Target: HTH luxR-type domain-containing protein.

Target sequence: MQASRQLGHTSVGDGRGPKMGNTSRHIDLTPRERDVVRGVVAGWKNRQMAQEFGLTEQAVKNVLSNVYHKCHVRNRLELAMFAMRHHLVPD

Starting nanobody (VHH), numbered sequentially along the chain: DVQLVESGGGLVQAGGSLRLSCAASGFTLSDSNLYWGRQAPGKGREWVSGILGIGGEKAYASSVKGRFTISRDNAKNTLYLQMNNLKPEDTALYYCVKVSLSPSSGGRSGGVSAYWGQGTQVTVSS

Structure prediction before any mutation:
């Protein structure tokens, strides 16, 4: 079962962020960075993301570091909460 | 199929307490990140709290930190939100959320699905 949610804008494409007067419209994530954010919100570990996305674990860590910087968060739990609040993942 | 059913809402005076429950089926709680969200009338959604599947690490929005506690009972497959020292601004429809990611294709993430319950209303009177 999947219920719909009030998200304002759906933003699963590259380069176009959510619009609705939140701070996420100032954050421009690359497609790979969005892939990793999606994995974090879903609870995937770095090894799983590496395997699924054809990356090394170090590459996943590097992508996360860039995302943490762009989003001004310190860790993956903060990133997950930030991503949900700013509609960085689809509905 | 994933299902989430919230309960425990109601009318309470400011300063009071409520405990919300989210009964889950179709997945194991400890394998997923889970979140509580809320939406006040005429306002956008606000994420309140989250709990990691593995390790059980917890996070809270600054507006509720120190007053709300997220927890889960894996034997009952149920997520909880203990809300203490409630304020009128806590009035909202509260819902629990599970996020799933489909298997990757071509080295890119699959689709993301959010599973929500119907929500349970919390009303805090002054």
């Amino acid at each position: 079962m999947q219920a719909s949610r009030q998200l304002g804008h759906t933003s699963v494409g590259d380069g176009r962020g959510p619009k609705m007067g939140n701070t996420s419209r100032h954050i421009d994530l690359t497609p790979r960075e969005r892939d990793v954010v999606r994995g974090v919100v879903a609870g995937w570990k770095n090894r799983q993301m590496a395997q699924e996305f054809g990356l090394t674990e170090q590459a996943v860590k590097n992508v996360l570091s860039n995302v943490y910087h762009k989003c001004h968060v310190r860790n993956r739990l903060e990133l997950a909460m930030f991503a949900m609040r700013h509609h960085l993942v689809p509905d | 199929d994933v299902q989430l059913v919230e309960s425990g809402g109601g009318l309470v005076q400011a300063g009071g307490s409520l405990r919300l429950s989210c009964a889950a089926s179709g997945f194991t709680l400890s394998d997923s990140n889970l979140y509580w969200g809320r939406q006040a009338p005429g306002k956008g959604r606000e994420w309140v709290s989250g709990i990691l599947g593995i390790g059980g690490e917890k996070a809270y929005a600054s507006s509720v930190k120190g007053r709300f506690t997220i927890s889960r009972d894996n034997a009952k497959n149920t997520l909880y939100l203990q809300m203490n020292n409630l304020k009128p601004e806590d009035t909202a429809l509260y819902y629990c959320v599970k996020v799933s990611l489909s298997p990757s294709s071509g080295g890119r993430s699959g689709g993301v699905s959010a599973y929500w319950g119907q929500g349970t209303q919390v009303t805090v009177s002054s």

All structures and binding outcomes here are computed predictions, and experiments might show otherwise.

## Variant 1: Y35R

Y35R replaces a CDR1 tyrosine that hydrogen-bonds to the backbone of target V41 and lies against M81. Predicted affinity: a steep decline from the running best, here the starting design. The variant has no reliable bound pose. Arginine probably cannot reproduce the ring's fit, and it brings charge to a nonpolar surface.

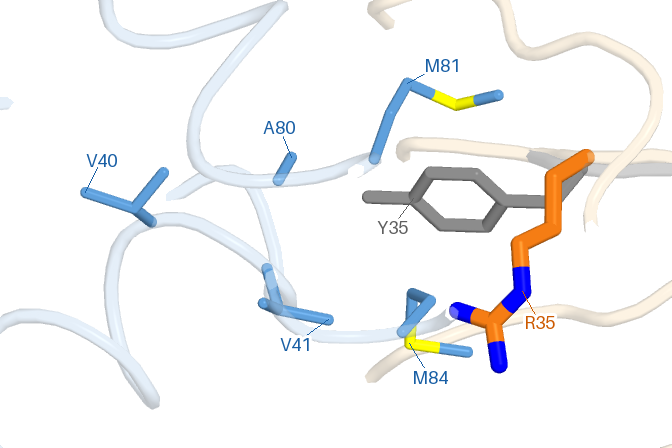
Y35R laid onto the earlier pose, with the old side chain gray, the new one orange, and target V40, V41, A80, M81 and M84 blue. Each close-up shows one of several predicted models, with close polar atoms joined by dashes; some don't hold up in repeat predictions, and the text doesn't count them.

## Variant 2: G107R

G107R adds a long, charged side chain in CDR3, where the glycine backbone hydrogen-bonds to target R32. Modelled association is disfavored relative to the running best. The binder's placement becomes uncertain, perhaps because the loop needs glycine's small size or flexibility.

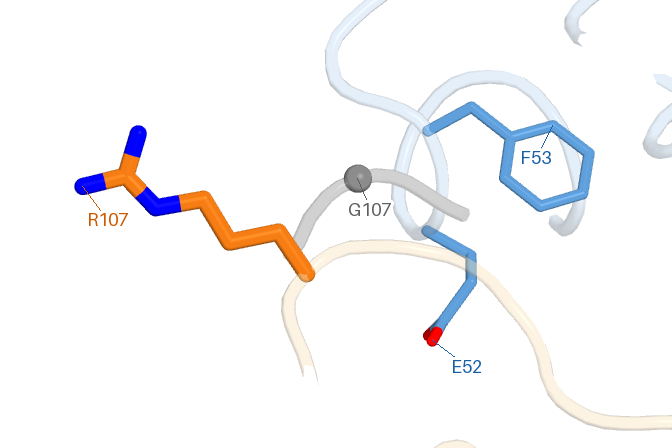
G107R with target E52 and F53.

## Variant 3: E57L and V99I

E57L changes a CDR2 residue resting on target L77, and V99I a CDR3 residue against target V41 and A42. With both, the binder is predicted to bind more avidly, and this becomes the running best.

L57 keeps the L77 contact, while I99 reaches target M84 as well as V41 and A42. The pose shifts, and framework W116 leaves target R5. Both substitutions plausibly improve nonpolar packing, but neither can be credited alone.

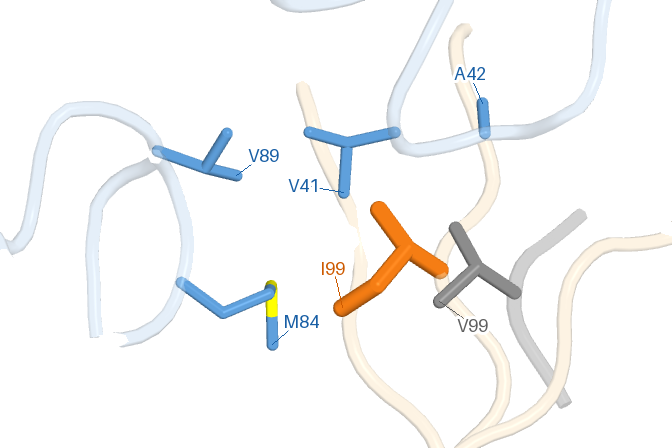
V99I with target V41, A42, M84 and V89.

## Variant 4: P103V

P103V replaces a CDR3 proline that grazes target E52. The variant is expected to stick about as well as the running best and is not carried forward. V103 packs against target W44 and E52, but the pose moves and binder S104 loses its hydrogen bonds to E52. The gain and loss may cancel.

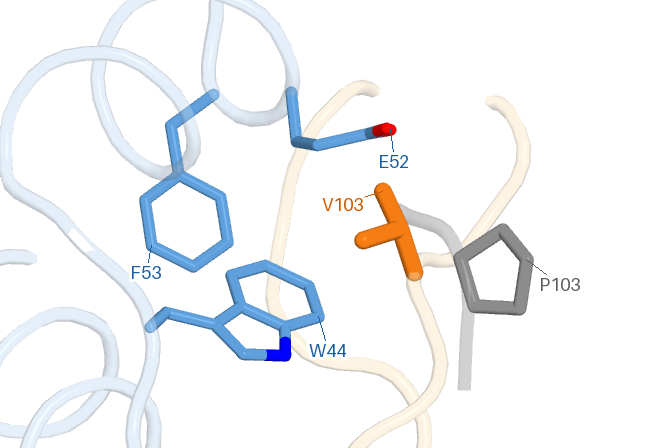
P103V with target W44, E52 and F53.

## Variant 5: G107W

G107W puts a bulky ring on the CDR3 glycine, which in the running best only brushes target D35, E52 and F53. It yields a much looser binder in the prediction, and no dependable pose emerges. Together with G107R, this suggests that the turn tolerates large side chains poorly, whether charged or aromatic.

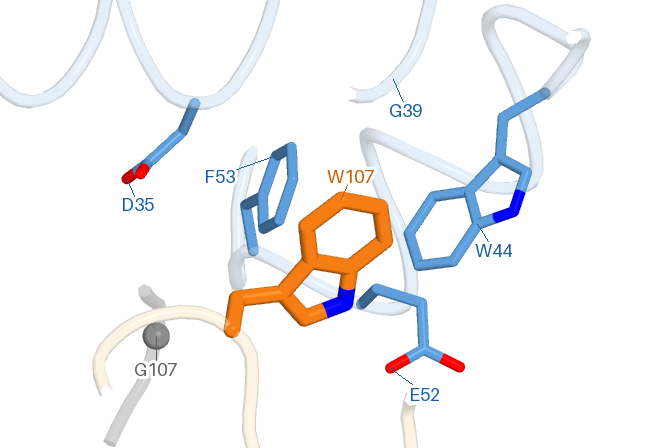
G107W laid onto the earlier pose, with target D35, G39, W44, E52 and F53.

## Variant 6: L101K

L101K changes a CDR3 leucine nestled against target R38 and W44. The substitution severely compromises predicted affinity relative to the running best. No convincing complex forms. Lysine likely gives up leucine's nonpolar fit against W44 while placing a positive charge beside R38.

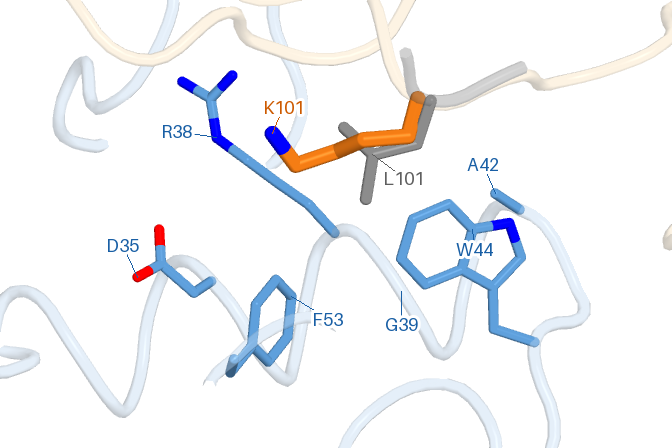
L101K laid onto the earlier pose, with target D35, R38, A42, W44 and F53.

## Variant 7: G50R

G50R replaces a CDR2 glycine in faint contact with target M81. Computed affinity: a large decline from the running best. The binder cannot be placed with confidence. A long, charged side chain probably finds too little room against the target helix bearing M81.

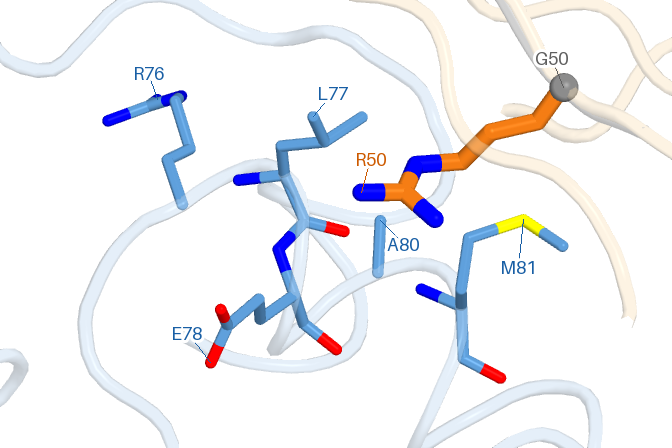
G50R laid onto the earlier pose, with target R76, L77, E78, A80 and M81.

## Variant 8: G50Q

G50Q gives the same glycine, next to target M81, a neutral polar side chain. Predicted association is strongly disfavored relative to the running best. The pose is again unresolved. Since glutamine is uncharged, crowding is a likelier explanation than charge for both substitutions here.

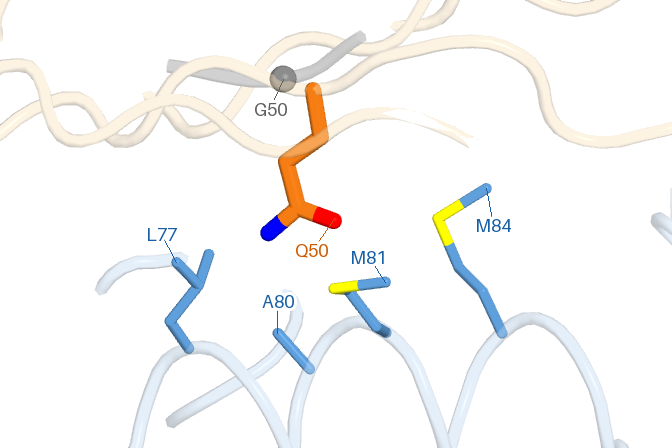
G50Q with target L77, A80, M81 and M84.

## Variant 9: V112F

V112F enlarges a CDR3 valine that sits against target V12 and R38. With it, the binder is expected to bind less avidly than the running best. There is no trustworthy pose to inspect, but the ring may be too large for the space that valine fills.

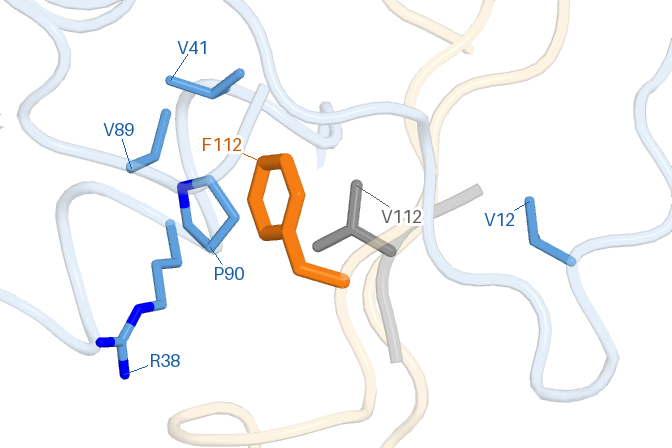
V112F with target V12, R38, V41, V89 and P90.

## Variant 10: G110R

G110R alters a CDR3 glycine with no consistent target contact. The modelled binder sticks worse than the running best. R110 forms a salt bridge with target D35, but binder S104 loses its packing and some of its hydrogen bonding with target E52. The new charge pair seems not to repay the disturbance along the loop.

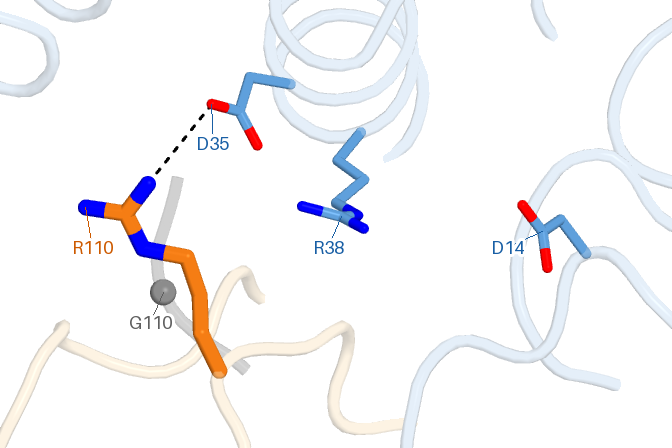
G110R with target D14, D35 and R38.

## Variant 11: S109N

S109N replaces a CDR3 serine that hydrogen-bonds to target D35 through both backbone and side chain and packs against D35 and F53. It yields a binder predicted to be looser than the running best.

In a shifted pose, N109 only skims target D35 and R38. Binder P103 gains target W44, but binder I99 leaves target A42 and binder S104 loses some hydrogen bonding to target E52. Asparagine is also polar, yet may be too large to stand in for serine.

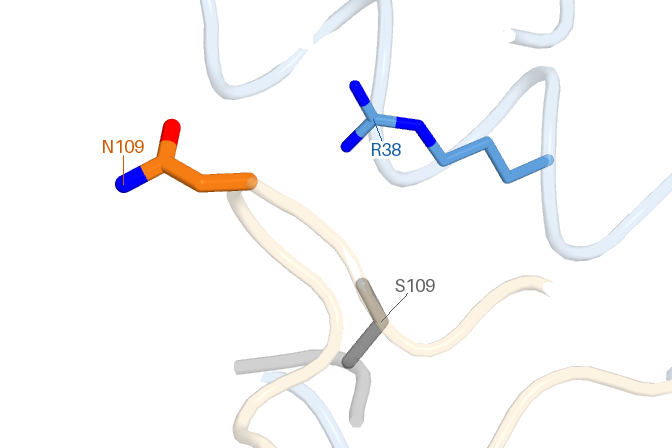
S109N with target R38, the old binder laid onto the new pose.

## Variant 12: A59W

A59W enlarges a CDR2 alanine that contacts target L77 and M81. The substitution leaves predicted affinity about level with the running best and is not kept. W59 retains both contacts and adds target R85, while binder P103 and W116 pick up target E52 and L7, respectively. Binder S104 loses its hydrogen bonds to E52, which may offset the extra packing.

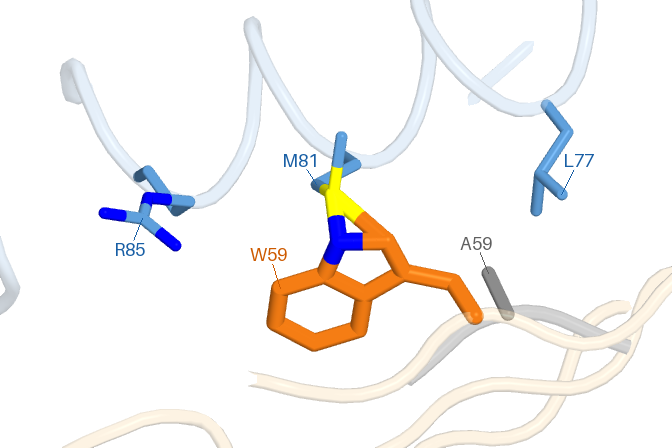
A59W with target L77, M81 and R85.

## Variant 13: I54D

I54D puts an acid in place of a CDR2 isoleucine lying against target K45. Predicted affinity: an improvement, making this the new running best. D54 touches K45 only lightly, the pose shifts, and binder L57 gains target N75. Aspartate may suit the lysine's surroundings better than a hydrophobic group does, although no salt bridge appears.

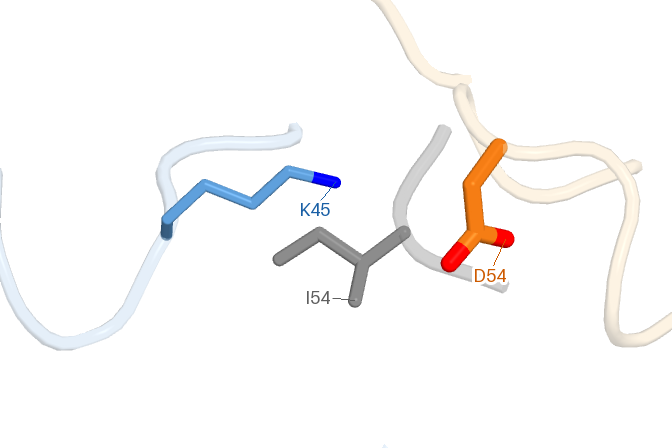
I54D with target K45, the old binder laid onto the new pose.

## Variant 14: I99T

I99T changes the CDR3 isoleucine now packed against target V41 and M84. Computed association is heavily disfavored relative to the running best. The variant settles into no clear pose. Threonine is branched like isoleucine but smaller and polar, so this patch probably depends on hydrophobic bulk.

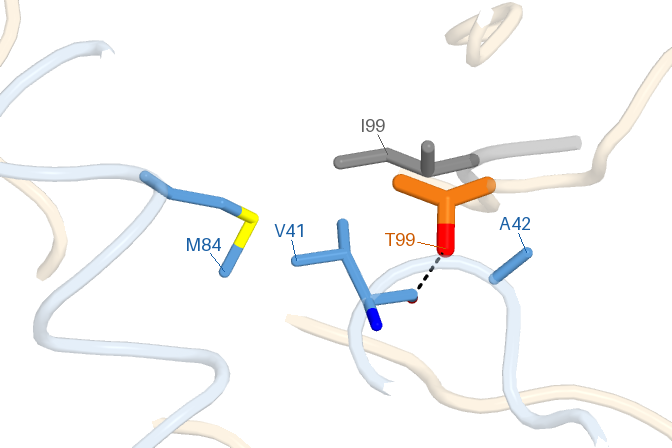
I99T with target V41, A42 and M84.

## Variant 15: I99V and R108G

I99V shortens the side chain on target V41 and M84. R108G removes a CDR3 arginine that lies along target P31 and salt-bridges to D35, near the like charge of R32. With the pair, the binder is predicted to bind less avidly than the running best.

V99 contacts target V41 and A42 but misses M84, and G108 merely brushes target D35, E52 and F53. The pose shifts, bringing binder P103 onto E52 while binder S104 loses its hydrogen bonds there. The lost salt bridge and the reduced packing could each contribute.

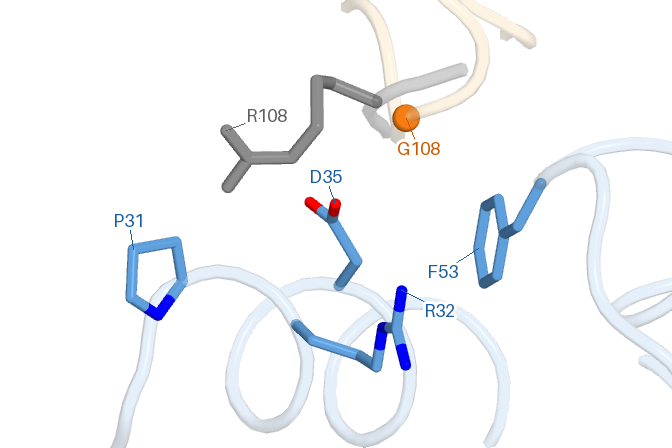
R108G with target P31, R32, D35 and F53.

## Variant 16: G107R

G107R is now made on the current running best, where the glycine backbone hydrogen-bonds to target R32. The variant is expected to stick worse than that design. R107 hardly meets target D35 in a displaced pose. Binder Y35 loses target A80, and binder S104 loses part of its hydrogen bonding to target E52. This again suggests that the loop's shape depends on glycine.

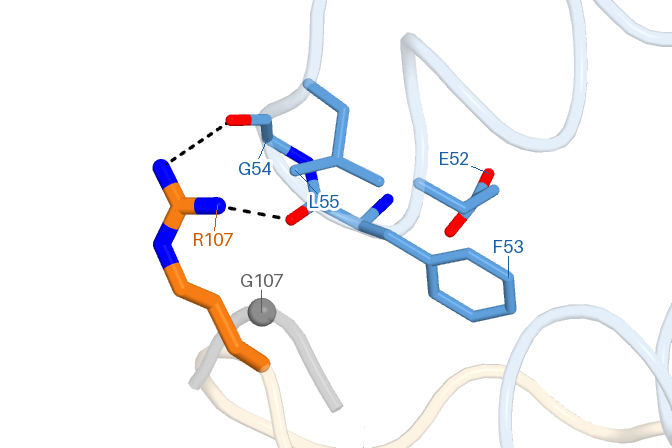
G107R with target E52, F53, G54 and L55.

## Variant 17: I99G and G110W

In CDR3, I99G removes the side chain resting on target V41 and M84, and G110W adds a ring where glycine grazes target R38. Together they yield a far looser predicted binder than the running best, with no credible pose. An emptied hydrophobic site and a crowded loop are both plausible causes, but this variant cannot separate them.

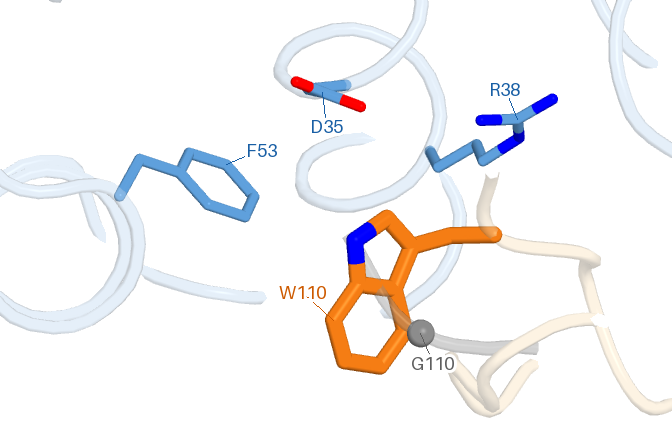
G110W laid onto the earlier pose, with target D35, R38 and F53.

## Variant 18: L52D

L52D replaces a CDR2 leucine packed against target R76 and L77. The substitution greatly boosts predicted affinity, and the variant becomes the running best. D52 keeps only a glancing contact with L77, so the contacts do not explain the gain. Longer-range attraction to target R76 is one possibility.

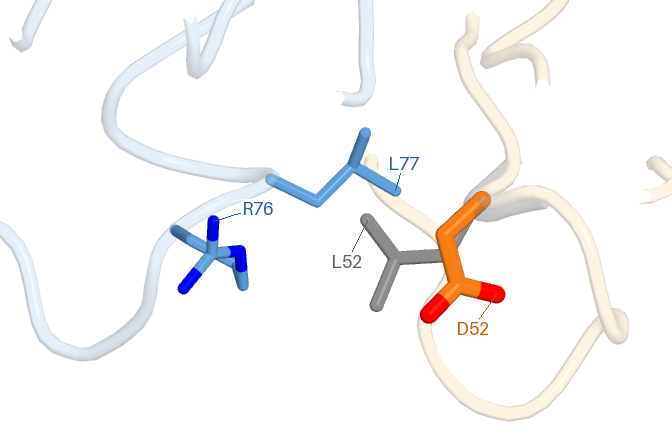
L52D with target R76 and L77.

## Variant 19: I99K and S104Q

I99K puts a charge on the CDR3 position facing target V41 and M84. S104Q lengthens the CDR3 serine that hydrogen-bonds to target E52 and packs against E52 and F53. Predicted affinity: a decline from the running best.

K99 keeps both packing partners and forms a salt bridge with target D91, and binder V112 gains a backbone hydrogen bond with target P90. Q104 has no lasting contact, binder G107 and R108 move away from target R32, and R108 stops packing against target D35. Lysine's hydrocarbon stem may partly mimic isoleucine while glutamine unseats the loop, though neither substitution is tested alone.

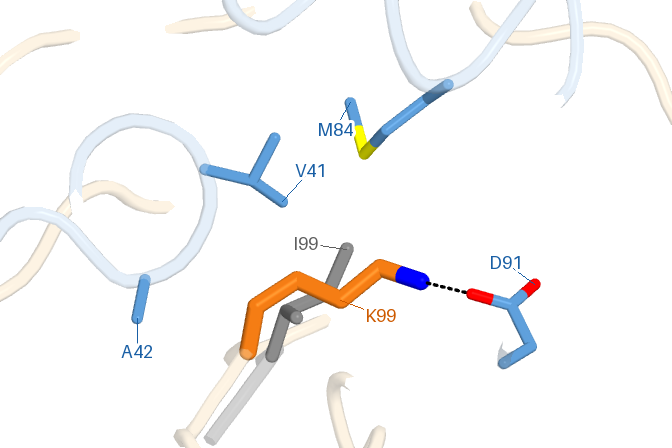
I99K with target V41, A42, M84 and D91.

## Final design

The overall best is variant 18, carrying L52D, I54D, E57L and V99I. It is predicted to bind far better than the starting design, with a confidently modelled interface.

Final sequence: DVQLVESGGGLVQAGGSLRLSCAASGFTLSDSNLYWGRQAPGKGREWVSGIDGDGGLKAYASSVKGRFTISRDNAKNTLYLQMNNLKPEDTALYYCVKISLSPSSGGRSGGVSAYWGQGTQVTVSS

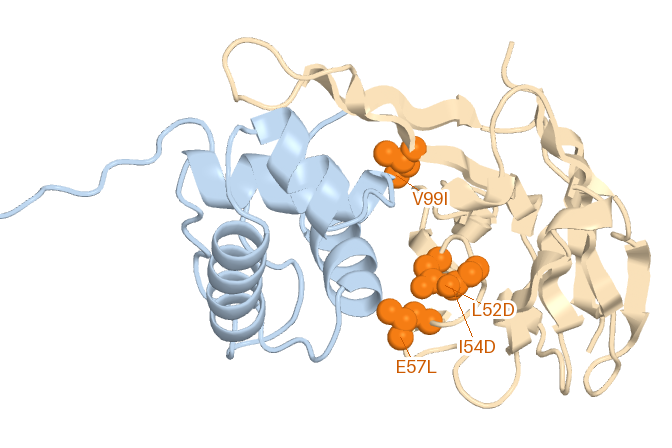
The whole final complex, with the target pale blue, the binder pale orange, and side chains that differ from the start as orange spheres.

## What this target wants

The predictions favor a nonpolar core over target V41, L77, M81 and M84. Binder Y35, W47, L57, A59 and I99 cover this surface, while binder N33 and Y35 hydrogen-bond to the backbone of target V40 and V41. They favor keeping tyrosine at binder position 35, an aliphatic residue such as isoleucine at 99, and leucine at 101 against target R38 and W44. Y35R, I99T and L101K each carry a large predicted cost.

Along CDR3, the predictions favor small, well-placed polar groups: binder S104 on target E52 and binder S109 on target D35 and R38, alongside the salt bridge from binder R108 to D35. Variants that add contacts while disturbing the S104 hydrogen bonds bring no predicted gain.

In CDR2, aspartate is favored over the original hydrophobic residues at 52 and 54, even with little direct contact. Binder position 59 tolerates tryptophan without benefit. Added bulk is best avoided at binder G50 and G107, and the predictions also count against it at S109, G110 and V112.